Student: The target is bacteriophage lambda head decoration protein D, from Aquificae.

Target sequence: MGVNGKIGEITVKEVQVVADVEHKPVIVTKNLLTGQGVLEAGSIIGKDLSTGDLVFYDPTAVDSTTGNPTQEPIGVLANLVDTDRQTLANVIVHGVVLKNALKVKAGTIDPTVLDALEAKTIWTI

Starting binder: SFDIEDLLQEGKDYAIEDRGASEELAEEIIDLIVNAIYNLYDDGYTEDELRKIMRKQIDFLVNLFLQ

The two are predicted to dock like this:
């Protein structure tokens, strides 16, 4: 009768890490439209729906004939960029961002803007 | 008038010592901002202006990664 050894199996193998998964940001490089000055980290980046240009998001931008928004938010700028000197920018496309760090070119950041970011897998706290 | 590489190292130290980033995260943070800081340096921003801008950028990125 052997001594007790440890049957080590717990291990089972598959390590379960789901309970405490942190949200790591996903940052991708995108080309911004030049000529927008110095944009700070936290600036919401929008896509102009008619040109496809990536711009400092303006939630007040609407088509003067139809009244429809002309831009769609697509991400949040991860670090300052001078759009007069470089076109490539690091844009958060997934993650959790502080609400108080968000910026728009004009208007305010209201629940509709935050809902649009959430639909793009960018949550705010 | 000042050495920009020393300022960038000061920023890395701020991320680690004041904001609790690991050395690896602080290096990643500096890599994300370095081109913007050099562009502003080339535009004639003073050391104090760059330090302030850099710390705001580091604060944002630390919050982004350590939330």
């Amino acid at each position: 009768m052997g001594v007790n050894g440890k049957i080590g199996e717990i291990t089972v193998k598959e390590v379960q890490v789901v309970a405490d998964v942190e949200h790591k940001p996903v940052i991708v490089t995108k080309n911004l439209l030049t000529g927008q000055g110095v944009l700070e980290a936290g600036s919401i980046i929008g896509k102009d729906l008619s040109t496809g240009d990536l711009v400092f998001y303006d939630p007040t931008a609407v088509d003067s004939t139809t009244g429809n928004p002309t831009q769609e938010p697509i991400g949040v700028l991860a670090n300052l960029v001078d759009t007069d000197r470089q076109t490539l920018a690091n844009v958060i496309v997934h993650g959790v961002v502080l609400k108080n760090a968000l910026k728009v070119k004009a208007g305010t950041i209201d629940p509709t803007v935050l809902d649009a970011l959430e639909a793009k897998t960018i949550w705010t706290i | 008038s000042f050495d920009i590489e020393d300022l960038l190292q000061e920023g890395k130290d701020y991320a680690i010592e004041d904001r609790g980033a690991s050395e690896e995260l602080a290096e990643e943070i500096i890599d994300l901002i370095v081109n913007a800081i050099y562009n502003l340096y080339d535009d004639g921003y003073t050391e104090d202006e760059l330090r302030k801008i850099m710390r705001k950028q580091i604060d944002f990125l630390v919050n982004l990664f350590l939330q």

Tutor: Every structure and binding outcome here is computed rather than measured.

Student: Binder Asp43 forms a salt bridge with target Arg85 but sits near target Asp82. Can you tell me whether Asp43Lys damages the interface?

Tutor: No, it is predicted to benefit binding, and this variant becomes the incumbent. From helix 2, the lysine forms a salt bridge with target Asp82 and rests against Arg85. Turning repulsion from Asp82 into attraction probably outweighs losing the old pairing.

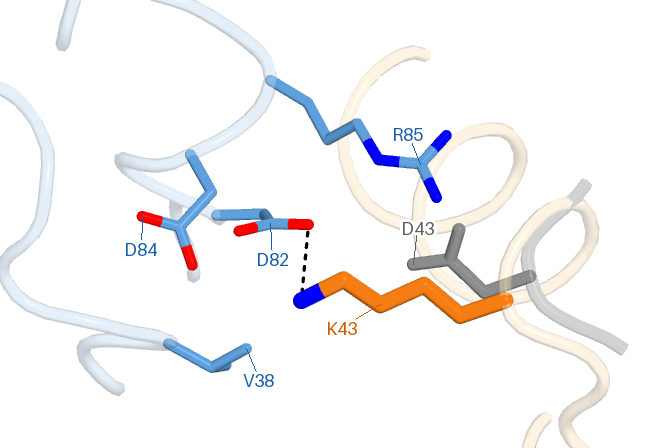
Asp43Lys, with the old side chain gray, the new one orange, and target Val38, Asp82, Asp84 and Arg85 blue. Here and below, any dashes link polar atoms that lie close in one sampled model; the discussion ignores those that don't recur across predictions.

Student: Next door, binder Asp42 only grazes target Arg85. Is Asp42Trp worth synthesizing if my goal is tighter binding?

Tutor: No, it is predicted to bind worse. Tryptophan makes just as little contact, so the edit seems to give up a favorable charge near target Arg85 without burying the ring.

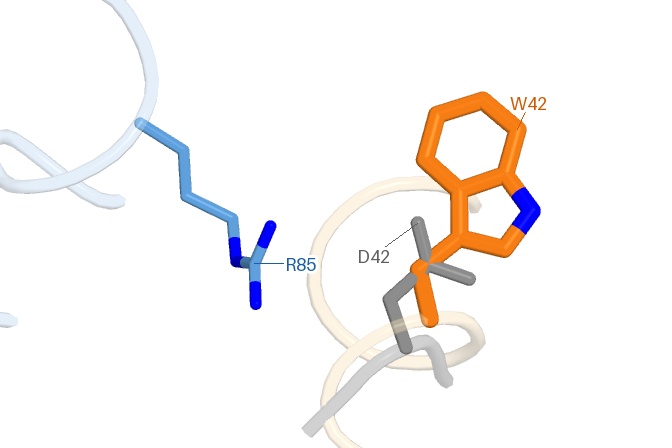
Asp42Trp beside target Arg85.

Student: In helix 3, binder Phe65 lies against target Pro25 and Ile27. Does Phe65Trp hurt binding?

Tutor: Yes, predicted binding suffers badly, and the binder cannot be placed reliably. The double ring may be too large for this patch.

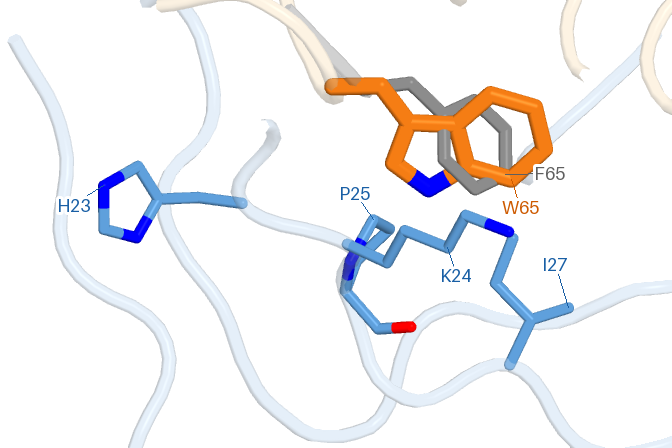
Phe65Trp with target His23, Lys24, Pro25 and Ile27.

Student: Binder Phe60, also in helix 3, nestles among target Ala41, Gly42, Ala78, Ile92, Val97 and Ala101. Briefly: Phe60His and binding?

Tutor: Greatly impaired in the prediction, with no dependable bound arrangement. A smaller, polar ring probably fills this hydrophobic pocket poorly and is costly to take out of water.

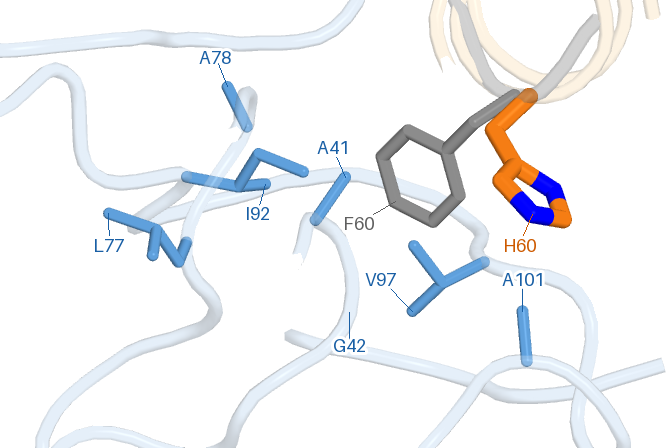
Phe60His laid onto the earlier design's pose, among target Ala41, Gly42, Ala78, Ile92, Val97 and Ala101.

Student: Binder Ala36, in helix 2, touches target Leu80. Would you be able to tell me whether Ala36Asn damages the interface?

Tutor: Yes, binding is expected to suffer severely. No convincing complex emerges, perhaps because the helix passes too close to target Leu80 to admit a larger, polar side chain.

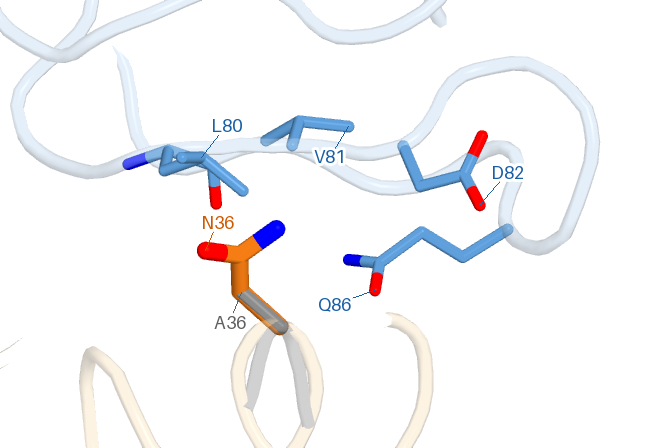
Ala36Asn overlaid on the earlier pose, near target Leu80, Val81, Asp82 and Gln86.

Student: Binder Leu64, in helix 3, contacts target Pro25 and Ile92. Is Leu64Phe worth making for tighter binding?

Tutor: No, its modelled binding is worse. The ring keeps those partners and adds target Ile27 and Val97, but binder Phe60 loses its own contact with Val97. The extra bulk may disturb that neighbor's fit, so more contacts need not mean better packing.

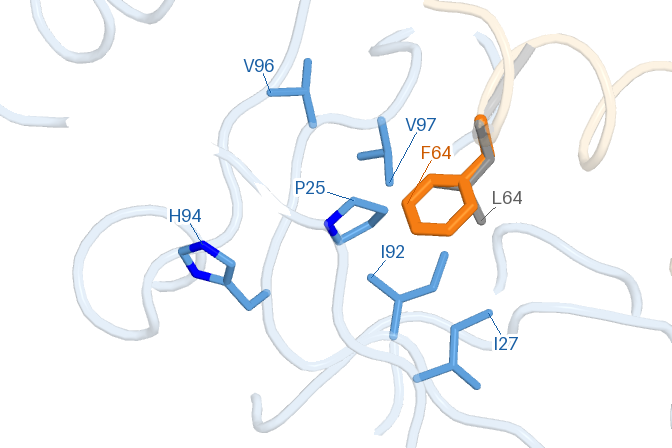
Leu64Phe with target Pro25, Ile27, Ile92 and Val97.

Student: From helix 3, binder Gln57 leans on target Leu80 and hydrogen-bonds to its backbone. Does Gln57Arg hurt binding?

Tutor: Yes, the predicted loss is large, and the binder's placement becomes uncertain. Arginine can donate hydrogen bonds too, but its longer, charged side chain probably cannot reproduce the amide's fit.

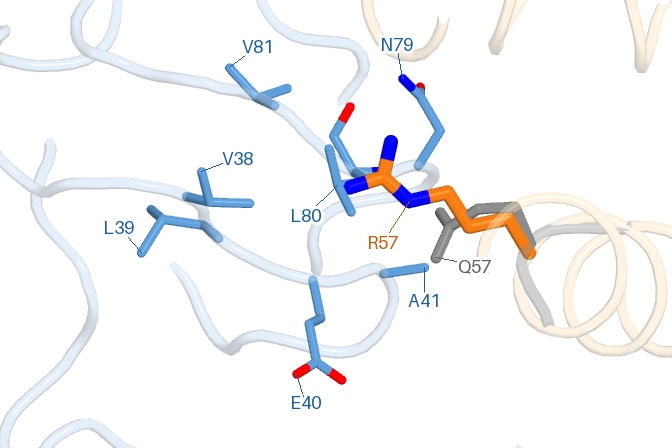
Gln57Arg laid onto the earlier pose, near target Val38, Glu40, Asn79 and Leu80.

Student: Binder Asn63, in the same helix, rests on target Leu98. Briefly: Asn63Leu and binding?

Tutor: The prediction is that it impairs it. Leucine still meets target Leu98, while binder Phe60 loses touch with target Val97. The added hydrophobicity gains no new partner and may shift how the helix sits.

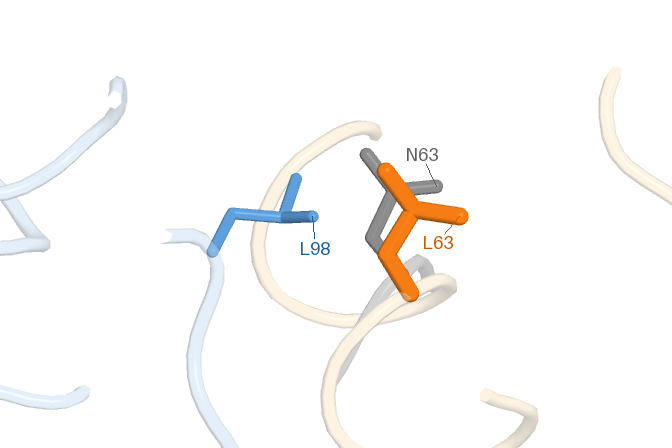
Asn63Leu beside target Leu98.

Student: Back at binder Gln57, with its hydrogen bond to the target's Leu80 backbone, can you tell me whether Gln57Tyr damages the interface?

Tutor: Yes, computed binding falls sharply, leaving no trustworthy complex. A rigid ring is unlikely to put its hydroxyl where glutamine's amide makes that bond.

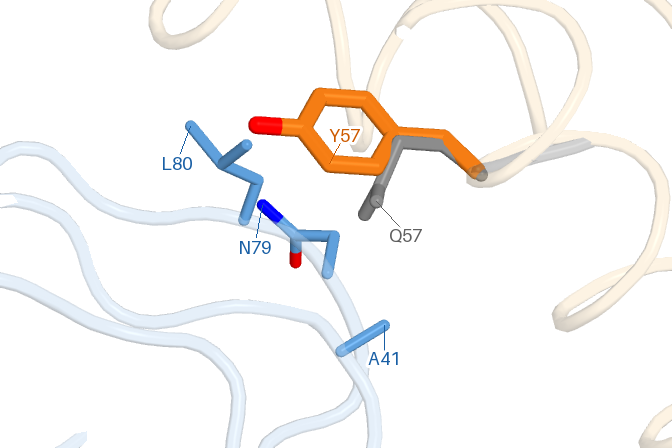
Gln57Tyr overlaid on the earlier pose, with target Ala41, Asn79 and Leu80.

Student: The incumbent's Lys43 pairs with target Asp82 and lies against Arg85. Is Lys43Glu worth synthesizing for tighter binding?

Tutor: No, it is predicted to bind far worse, without a reliable placement. Negative charge probably restores the repulsion from target Asp82, consistent with lysine outperforming aspartate in the first step.

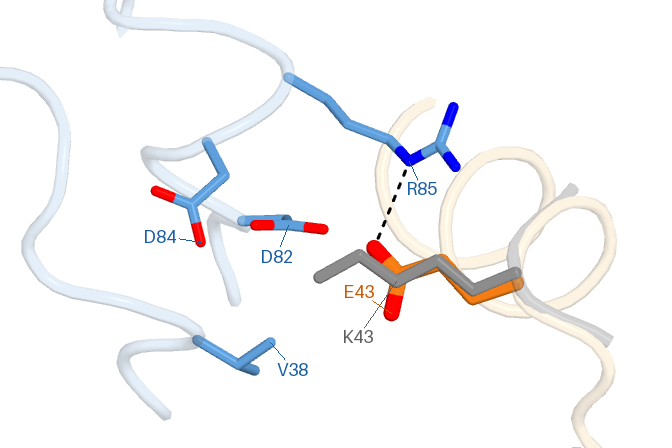
Lys43Glu with target Val38, Asp82, Asp84 and Arg85.

Student: Binder Leu32, in helix 2, makes a backbone hydrogen bond to target Asn79 and touches target Asn90. Does Leu32Met hurt binding?

Tutor: No, it helps in the prediction, so Met32 joins Lys43 in the incumbent. The contacts stay the same and do not explain the gain, though flexible, unbranched methionine might settle more comfortably there.

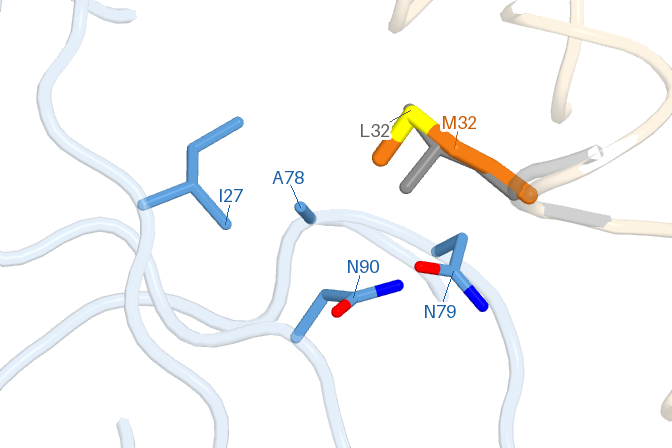
Leu32Met with target Ile27, Ala78, Asn79 and Asn90.

Student: Binder Gln57 still holds target Leu80 through packing and the backbone bond. Briefly: Gln57Phe and binding?

Tutor: A severe predicted loss, with no clear way for the binder to sit. Phenylalanine's side chain cannot make that hydrogen bond, and hydrophobicity apparently does not compensate.

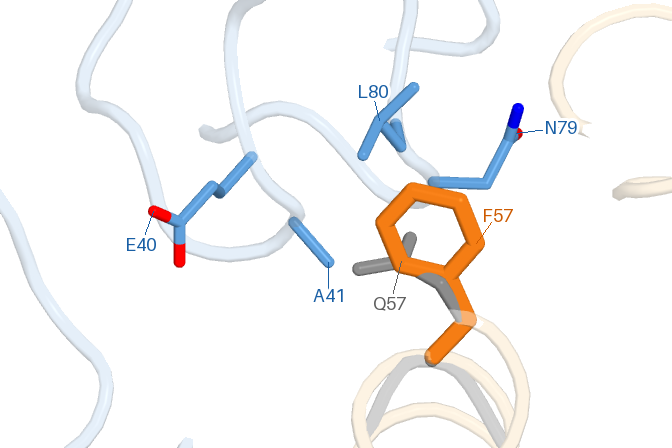
Gln57Phe laid onto the earlier pose, near target Glu40, Ala41, Asn79 and Leu80.

Student: Binder Phe65 contacts target Pro25 and Ile27. Could you tell me whether Phe65Tyr damages the interface?

Tutor: Yes, modelled binding suffers greatly, and the bound geometry is uncertain. Tyrosine adds only a hydroxyl, but together with tryptophan it suggests little room for anything larger than phenylalanine.

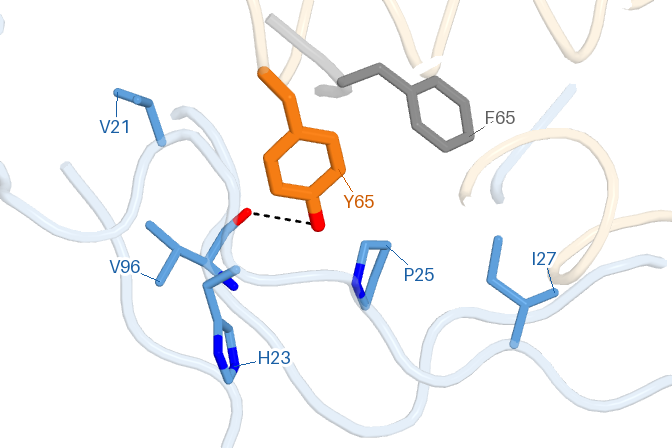
Phe65Tyr with target Val21, His23, Pro25, Ile27 and Val96.

Student: The methyl of binder Ala36 sits against target Leu80. Is Ala36Gly worth synthesizing if I want tighter binding?

Tutor: Yes, the prediction favors it, and the incumbent takes on Gly36. Glycine only brushes target Leu80 and Gln86, and binder Lys43 now lies near the like charge of target Arg85. Neither explains the gain. Glycine usually costs helix stability, but removing the methyl may allow a closer approach.

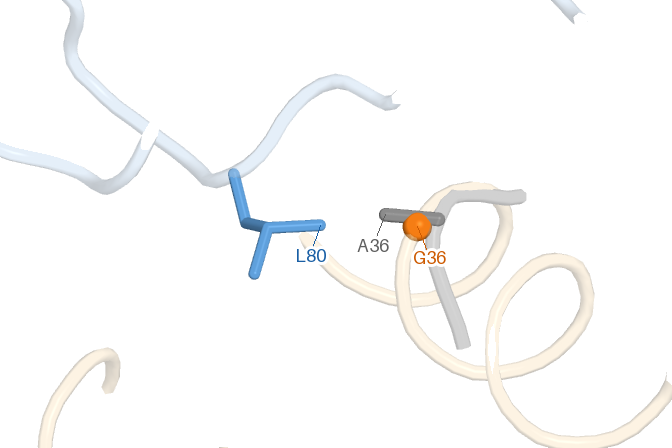
Ala36Gly beside target Leu80.

Student: With binder Gly36 making so little contact with target Leu80 and Gln86, does Gly36Arg hurt binding?

Tutor: Yes, it is expected to hurt badly, and no credible complex results. As with asparagine, crowding is the likely cause: sparse contacts do not necessarily mean spare room.

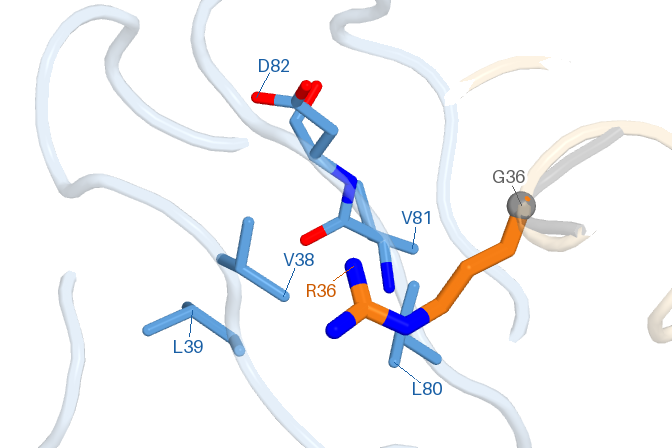
Gly36Arg overlaid on the earlier pose, near target Val38, Leu39, Leu80 and Asp82.

Student: Binder Phe65 still rests on target Pro25 and Ile27. Briefly: Phe65His and binding?

Tutor: Essentially no predicted effect, so the incumbent keeps phenylalanine. Histidine retains target Pro25 but loses Ile27, while binder Met32 gains packing against target Asn79. This position seems to accept a smaller ring, even a polar one, more readily than a larger one.

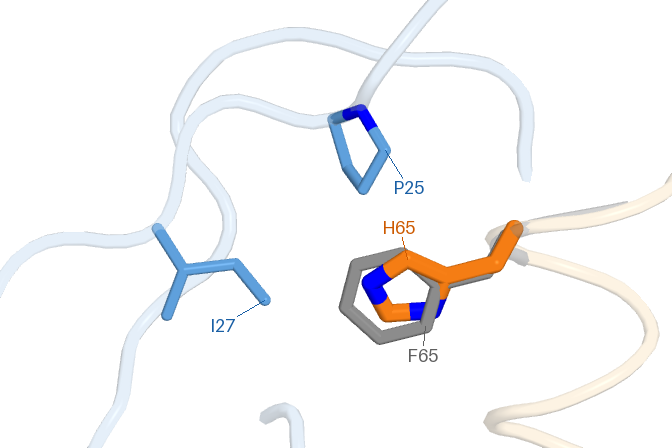
Phe65His with target Pro25 and Ile27.

Student: Binder Met32 lies against target Asn90 and has a backbone hydrogen bond to target Asn79. Can you tell me whether Met32Gln damages the interface?

Tutor: Yes, predicted binding drops steeply. Glutamine hydrogen-bonds to target Asn90, but the Asn79 bond disappears. Binder Leu61 also loses target Ala78, and binder Phe65 loses target Ile27. A nonpolar side chain here, leucine or methionine, may help keep both helices seated.

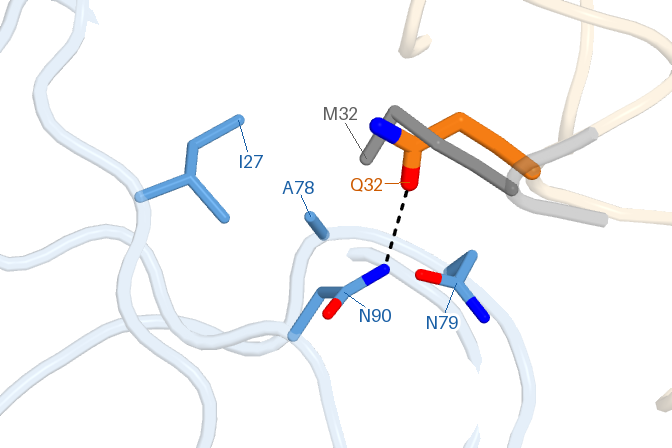
Met32Gln with target Ile27, Ala78, Asn79 and Asn90.

Student: Binder Leu61, in helix 3, touches target Ala78. Is Leu61Trp worth making for tighter binding?

Tutor: No, computed binding is far worse, and the binder finds no dependable position. Tryptophan probably overfills the space that leucine occupies.

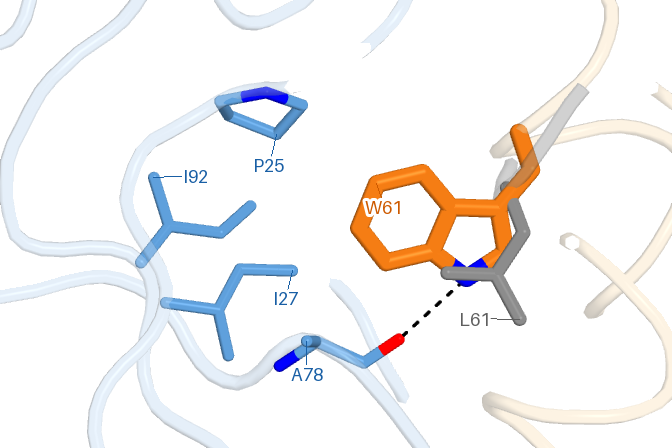
Leu61Trp with target Pro25, Ile27, Ala78 and Ile92.

Student: Binder Asn39, in helix 2, leans on target Arg85 and hydrogen-bonds to target Gln86. Does Asn39Ser hurt binding?

Tutor: No, it is predicted to help, and Ser39 enters the incumbent. Serine instead touches and hydrogen-bonds to target Asp82, and the close approach between the positive charges of binder Lys43 and target Arg85 is relieved. A short hydrogen-bond donor probably suits this loop better.

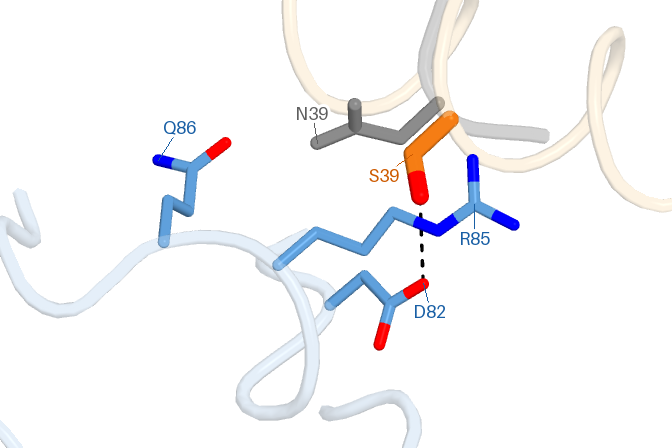
Asn39Ser with target Asp82, Arg85 and Gln86.

Student: Which design comes out best overall?

Tutor: The one carrying Leu32Met + Ala36Gly + Asn39Ser + Asp43Lys. Its predicted binding is far better than the starting binder's, and its interface is modelled with confidence.

Its sequence is: SFDIEDLLQEGKDYAIEDRGASEELAEEIIDMIVNGIYSLYDKGYTEDELRKIMRKQIDFLVNLFLQ

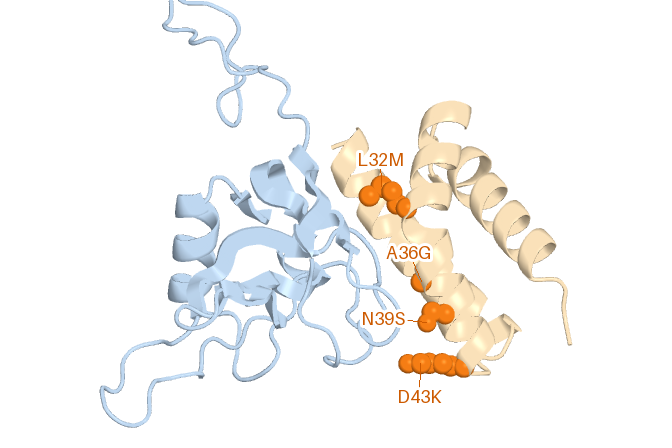
The whole final complex, with the target pale blue, the binder pale orange and the side chains that differ from the start as orange spheres.

Student: What does this target want from a binder?

Tutor: On binder helix 3, the predictions favor a closely fitted hydrophobic face. Phe60 fills the pocket around target Ala41, Ala78 and Ile92, Leu61 meets target Ala78, and Leu64 and Phe65 cover target Pro25. Histidine is tolerated at 65 but not at 60, and enlarging 61, 64 or 65 is disfavored. Beside that face, keep binder Gln57 for its bond to the target's Leu80 backbone, and prefer asparagine to leucine at 63. Binder Lys56 pairs with target Glu40, though no step tests it.

On binder helix 2, they favor flexible, nonpolar methionine at 32 and minimal bulk at 36. Ser39 and Lys43 both engage target Asp82, while binder Asp42 ends up in a salt bridge with target Arg85, and the untested binder Leu40 rests on target Val38 and Leu80. The predictions argue against glutamine at 32, larger side chains at 36, tryptophan at 42, negative charge at 43, and arginine or aromatic rings at 57.